Side-chain changes in a minibinder against an MBL fold metallo-hydrolase

The target was an MBL fold metallo-hydrolase from Bacillales.

Target sequence: MSSLKVKCFTLGQLKTNCFVITDKINNNCVVIDPGEDPEPVLRYIKDKTVDYILLTHSHHDHIAGLNEIRKMTGGLVAIHHEEAQWLLEPNLNLSYQSKNPIVCNWPDIVLYGGEVIKWNNHLIKSIHTPGHSPGGTCYLIEQYLFSGDTLMEGVIGITYGVPYGNREKLKQSIRNKLFTLEDGIKVMPGHGNLTSIGMEKRYNLLPNVKSFSRD

Starting binder sequence: MEVIRNQQKHAIQNLIPANPFNPDDTKLILELFDDLWDLLASPKFFEGFSSLRDRMSKMIERVKDNPQLLKVVKDMKDQLEEAYITKERLAKE

All structures and binding outcomes here were predicted by computation, and none was measured.

The first design put leucine in place of Thr86, a residue in binder helix 4 that hydrogen-bonded to the backbone of target Asn204 and Leu205. Predicted association was strongly disfavored relative to the parent sequence, here the starting binder. Leucine lay against target Tyr203 and Leu205 without those bonds, and binder Ala83 lost touch with Leu205. Nonpolar contact was probably a poor exchange for a hydroxyl that could pair with the backbone.

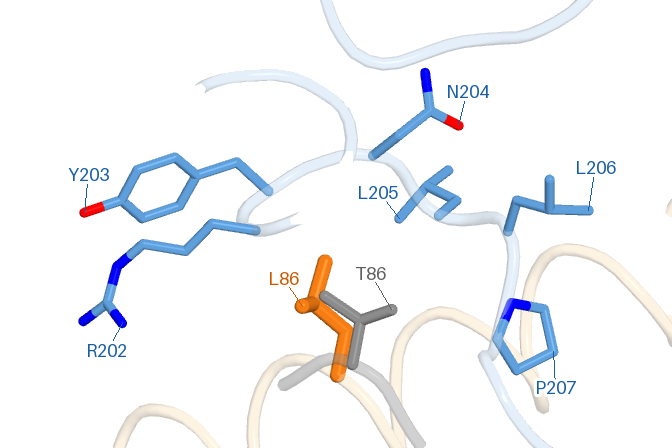
Leucine (orange) in place of binder Thr86 (gray), with target residues in blue, including Tyr203, Asn204 and Leu205. Each close-up shows one of several predicted models, with close polar atoms joined by dashes; only those that persist from model to model count as bonds in the text.

The next design put aspartate in place of Glu82, which reached from helix 4 to form salt bridges with target Arg167 and Lys171 and to touch Pro207. The complex was predicted to form more readily, and this became the parent sequence. Aspartate kept these contacts, while binder Asp78 gained its own salt bridges to the same basic residues. The shorter side chain may have let both acids share that positive patch.

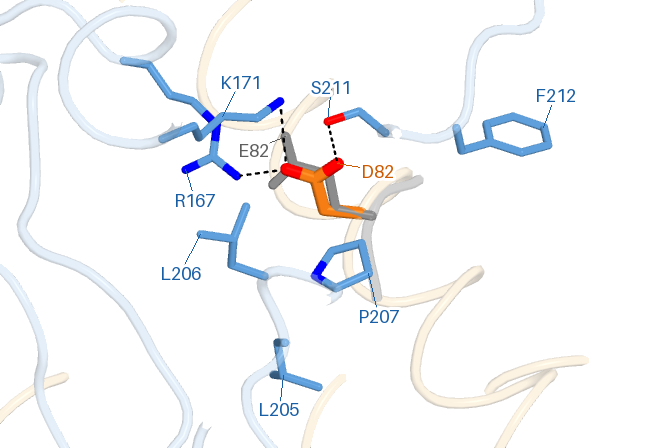
Aspartate in place of binder Glu82, with target Arg167, Lys171 and Pro207.

Tyrosine was then tried in place of the salt-bridging Asp82. In the prediction, this variant performed far worse than the parent sequence. The ring still touched target Pro207, but the position's salt bridges disappeared, as did several contacts elsewhere. Taken with the glutamate result, this suggested a need for negative charge, preferably on a short side chain.

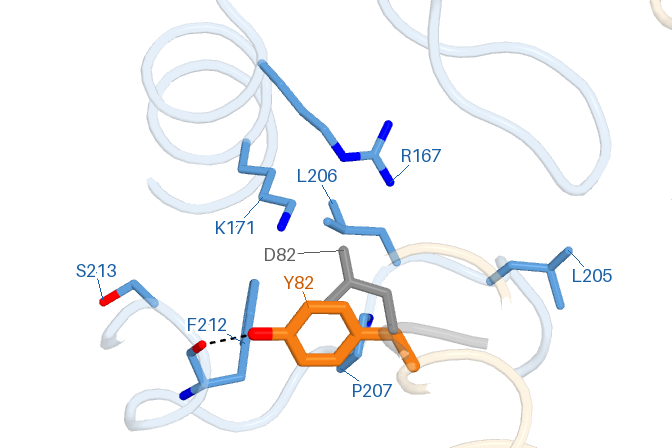
Tyrosine in place of binder Asp82, with target Arg167, Lys171 and Pro207.

Phenylalanine in place of Tyr84 removed the hydroxyl from a helix 4 residue that rested on target Phe212. The binder was expected to bind about as well as before, and the mutation was not kept. Phenylalanine found no lasting partner on the target, while binder Ile12 gained contact with target Ile158. The Phe212 contact apparently contributed little.

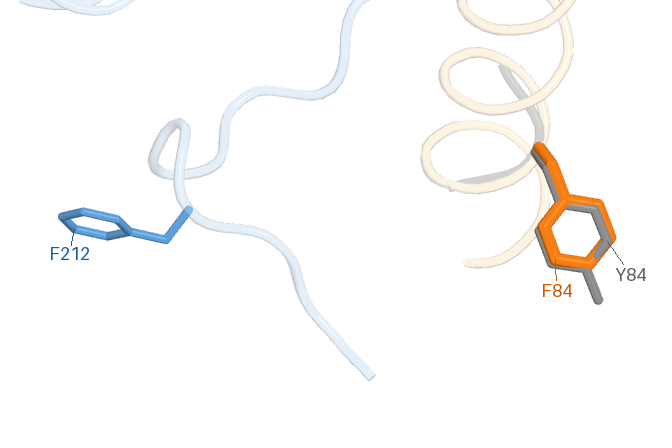
Phenylalanine in place of binder Tyr84, with target Phe212.

One position along, glutamate went in place of Ile85, which touched target Pro207, Ser211 and Phe212. For computed binding the mutation was neutral, and isoleucine stayed. Glutamate retained the Pro207 contact and formed a salt bridge with target Arg214, but binder contacts with Phe212 fell away. The new charge pair may have been too exposed to water to give a net gain.

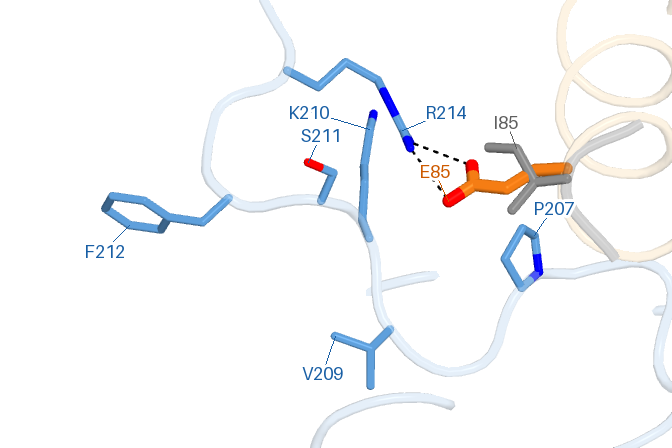
Glutamate in place of binder Ile85, with target Pro207, Phe212 and Arg214.

Near the end of helix 4, glutamate in place of Leu90 changed a side chain lying against target Arg202 and Tyr203. Modelled association was disfavored relative to the parent sequence. Glutamate touched only Tyr203 and made no salt bridge with the arginine. Leucine probably covered the aromatic ring better, a reminder that a nearby opposite charge does not guarantee an ion pair.

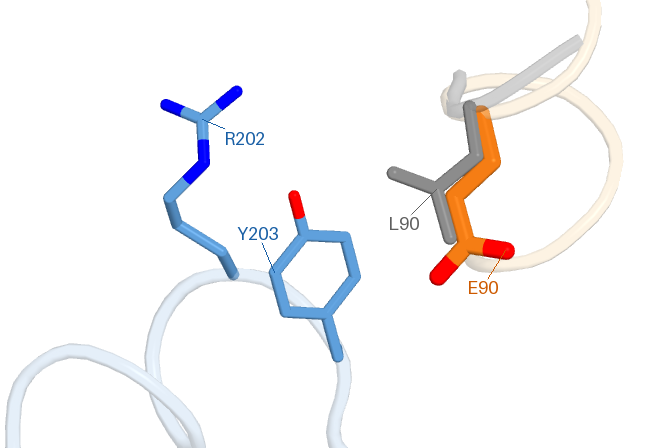
Glutamate in place of binder Leu90, with target Arg202 and Tyr203.

In helix 1, aspartate went in place of Asn14, which only grazed target Gln97. The complex was predicted to form about as readily, so the parent sequence stood. Aspartate made the same marginal contact, presumably too slight for the added charge to matter.

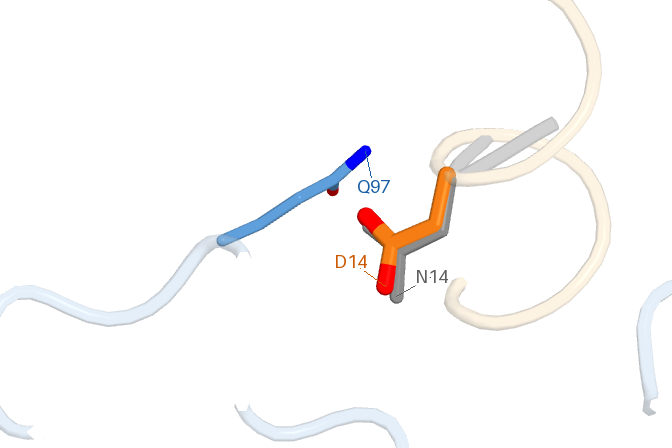
Aspartate in place of binder Asn14, with target Gln97.

Lysine in place of Leu40 altered the contact between binder helix 2 and target Leu205. This variant was computed to perform worse than the parent sequence. Lysine still reached Leu205, and contacts with target Tyr160 shifted, with binder Gln8 and Ala11 gaining them as Met76 drew away. The likely cost was holding a charged group beside a hydrophobic side chain.

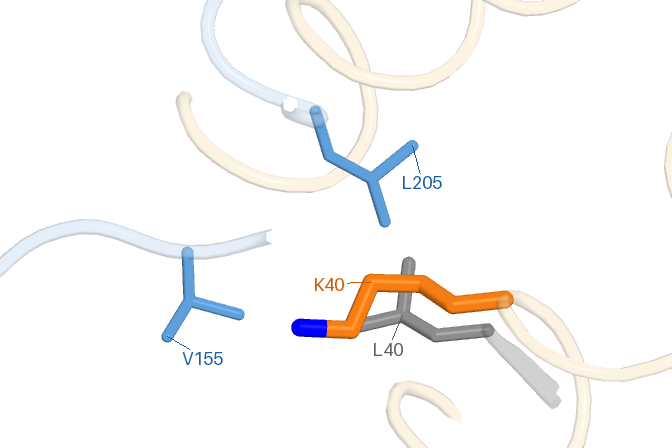
Lysine in place of binder Leu40, with target Val155 and Leu205.

Leucine in place of Val72 enlarged a helix 4 residue that sat against target Tyr160. The binder was predicted to bind much the same, and valine was retained. Leucine met the same ring, suggesting room for either aliphatic side chain. Distant contacts with target Ser211 and Phe212 were lost at no evident cost.

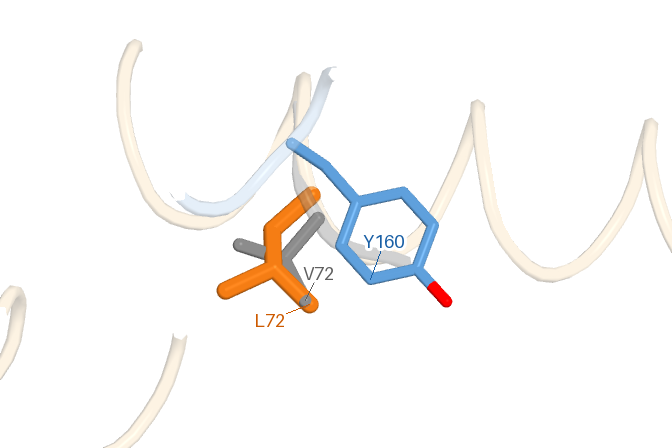
Leucine in place of binder Val72, with target Tyr160.

Next came histidine in place of Lys71, a helix 4 residue hydrogen-bonded to the backbone of target Thr159 and Gly165. The mutation was neutral for predicted binding and was not carried forward. Histidine gave up those bonds and leaned on target Tyr160. Either the ring contact compensated, or the bonds had been worth little.

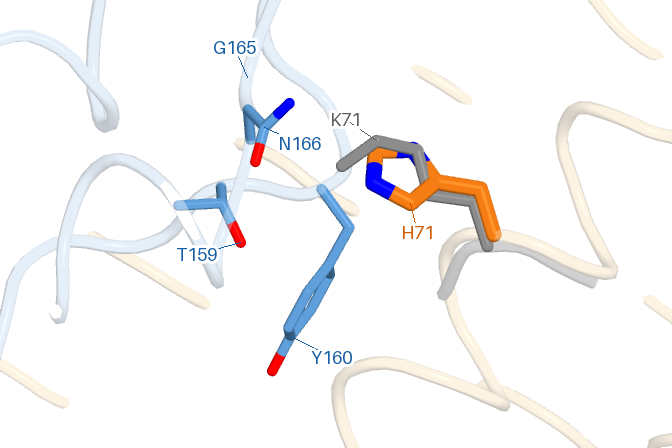
Histidine in place of binder Lys71, with target Thr159, Tyr160 and Gly165.

Another design put glutamate in place of Thr86, which in this parent sequence hydrogen-bonded to the backbone of target Asn204 and touched Leu205. Computed association was less favorable than with threonine. Glutamate kept the Leu205 contact but lacked the hydrogen bond. Since leucine had also lacked it, the common explanation seemed to be the loss of a small, well-placed donor.

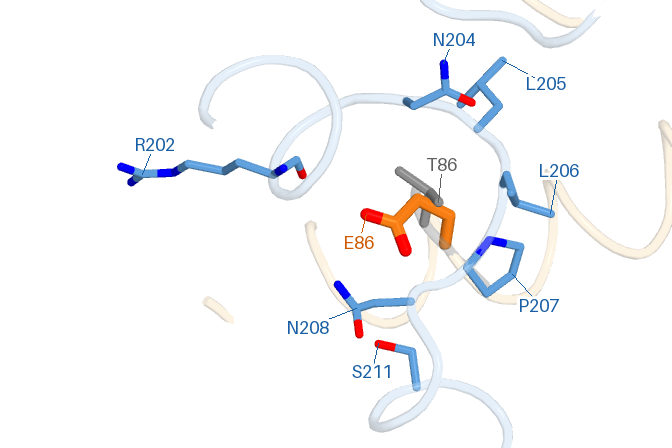
Glutamate in place of binder Thr86, with target Asn204 and Leu205.

Tryptophan went in place of Ile4, a helix 1 residue nestled among target Met152, Val155, His191 and Gly192. The complex was expected to form less readily. Tryptophan left Gly192, spread to target Asp149, Gly157 and Ile158, and hydrogen-bonded to the backbone of Ile156. Meanwhile binder Gln8 lost its bond to that backbone, and binder His10 left target Leu14. The bulky ring may have unseated the helix, so that broader contact at one residue meant a poorer fit overall.

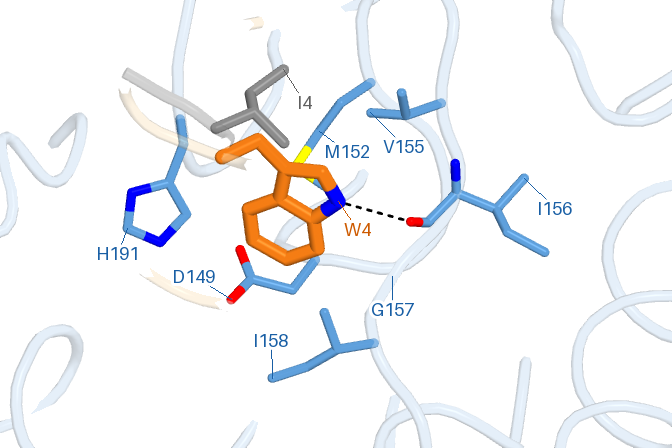
Tryptophan in place of binder Ile4, with target Met152, Val155, Ile156 and His191.

Aspartate in place of Glu81 shortened a helix 4 side chain that touched target Phe212. In the model, the variant performed on par with the parent sequence, which was kept. Aspartate merely brushed target Arg214, and binder Tyr84 also parted from Phe212, again implying that this edge of the interface mattered little.

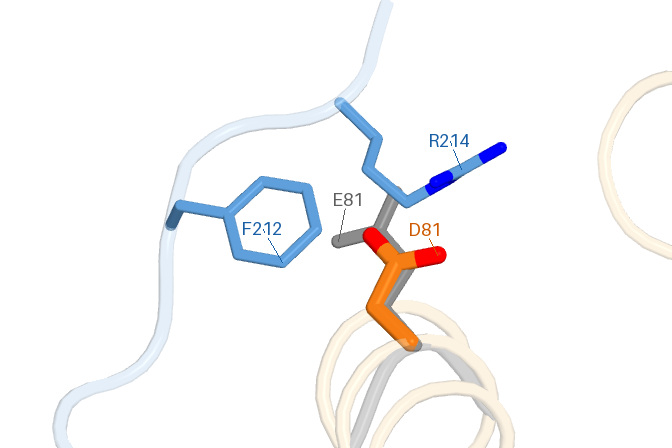
Aspartate in place of binder Glu81, with target Phe212 and Arg214.

Alanine went in place of Pro17, a helix 1 residue in faint contact with target Gln97. The binder was predicted to bind better, and this design became the parent sequence. Alanine was just as marginal to the interface, and binder Tyr84 lost contact with target Phe212, so the contacts did not explain the gain. One possibility was a more regular helix, since alanine has the backbone amide hydrogen that proline lacks.

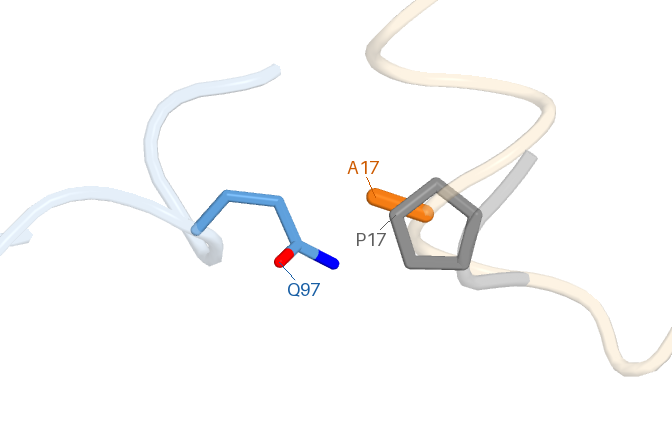
Alanine in place of binder Pro17, with target Gln97.

Glutamate in place of Arg53 reversed a charge in helix 3, at a position with no persistent target contact. The effect on modelled binding was neutral, and arginine remained. Glutamate found no stable partner either, which probably explained the indifference.

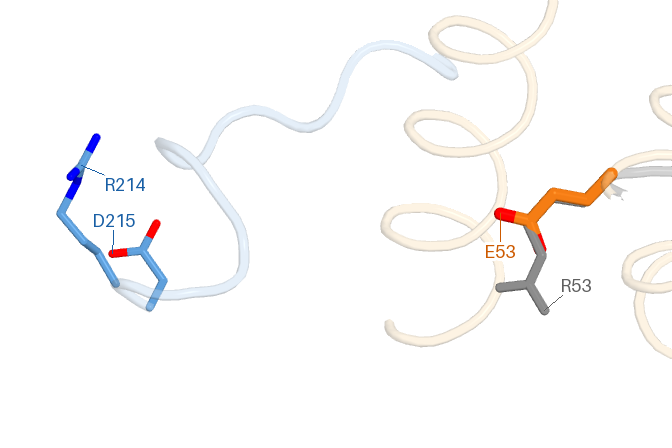
Glutamate in place of binder Arg53, with target Arg214 and Asp215.

Valine was tried in place of Ala18, which scarcely reached target Gln97 from helix 1. Predicted association was on par with the parent sequence, so alanine stayed. Valine made fuller contact with Gln97, but a nonpolar group against a polar loop residue likely offered little.

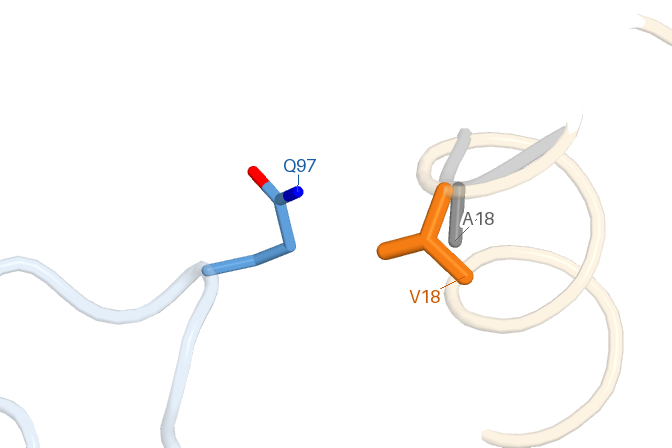
Valine in place of binder Ala18, with target Gln97.

Phenylalanine in place of Gln8 changed a helix 1 residue that hydrogen-bonded to the backbone of target Ile156 and touched Ile158. The complex was computed to form about as readily, and the mutation was not adopted. The ring lay across target Gly157, Ile158 and Tyr160, and binder Phe33 and Trp37 also engaged Tyr160. These additions may have balanced the lost hydrogen bond.

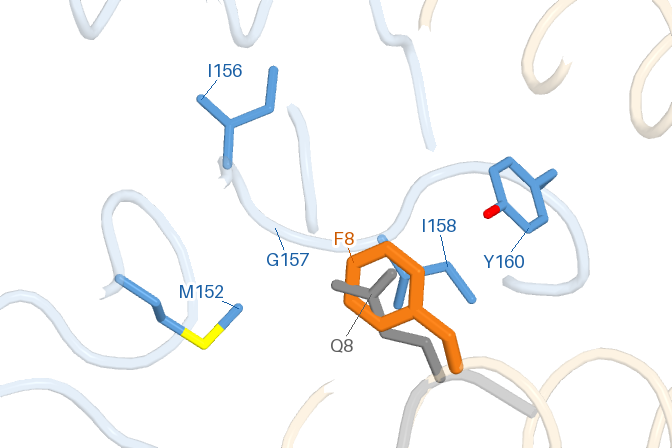
Phenylalanine in place of binder Gln8, with target Ile156, Gly157, Ile158 and Tyr160.

The best design overall carried aspartate in place of Glu82 and alanine in place of Pro17. It ranked far above the starting binder in predicted binding, and its interface was modelled with confidence.

Final binder sequence: MEVIRNQQKHAIQNLIAANPFNPDDTKLILELFDDLWDLLASPKFFEGFSSLRDRMSKMIERVKDNPQLLKVVKDMKDQLEDAYITKERLAKE

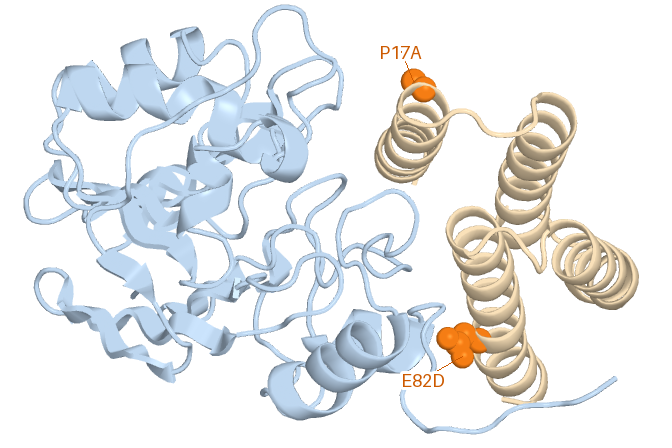
The final complex, with the target in pale blue, the binder in pale orange and the side chains that differ from the start as orange spheres.

The predictions favored a binder that met this target mainly through helices 1 and 4. On helix 4, they preferred a short acid at position 82, joining Asp78 opposite target Arg167 and Lys171, and threonine at 86 to bond with the backbone of target Asn204. They favored medium-sized aliphatic side chains at binder position 4 against target Met152, Val155 and His191, at 40 against target Leu205, and at 90 against target Tyr203. Alanine was preferred to proline at binder position 17.

Binder positions 8, 71 and 72, around target Tyr160, tolerated the alternatives tried, while extra contact with target Gln97 or Arg214 brought no predicted gain. The changes to avoid, according to the predictions, were trading the acid at 82 for an aromatic ring, removing the hydroxyl at 86, introducing charge at 40 or 90, and crowding position 4 with a large side chain.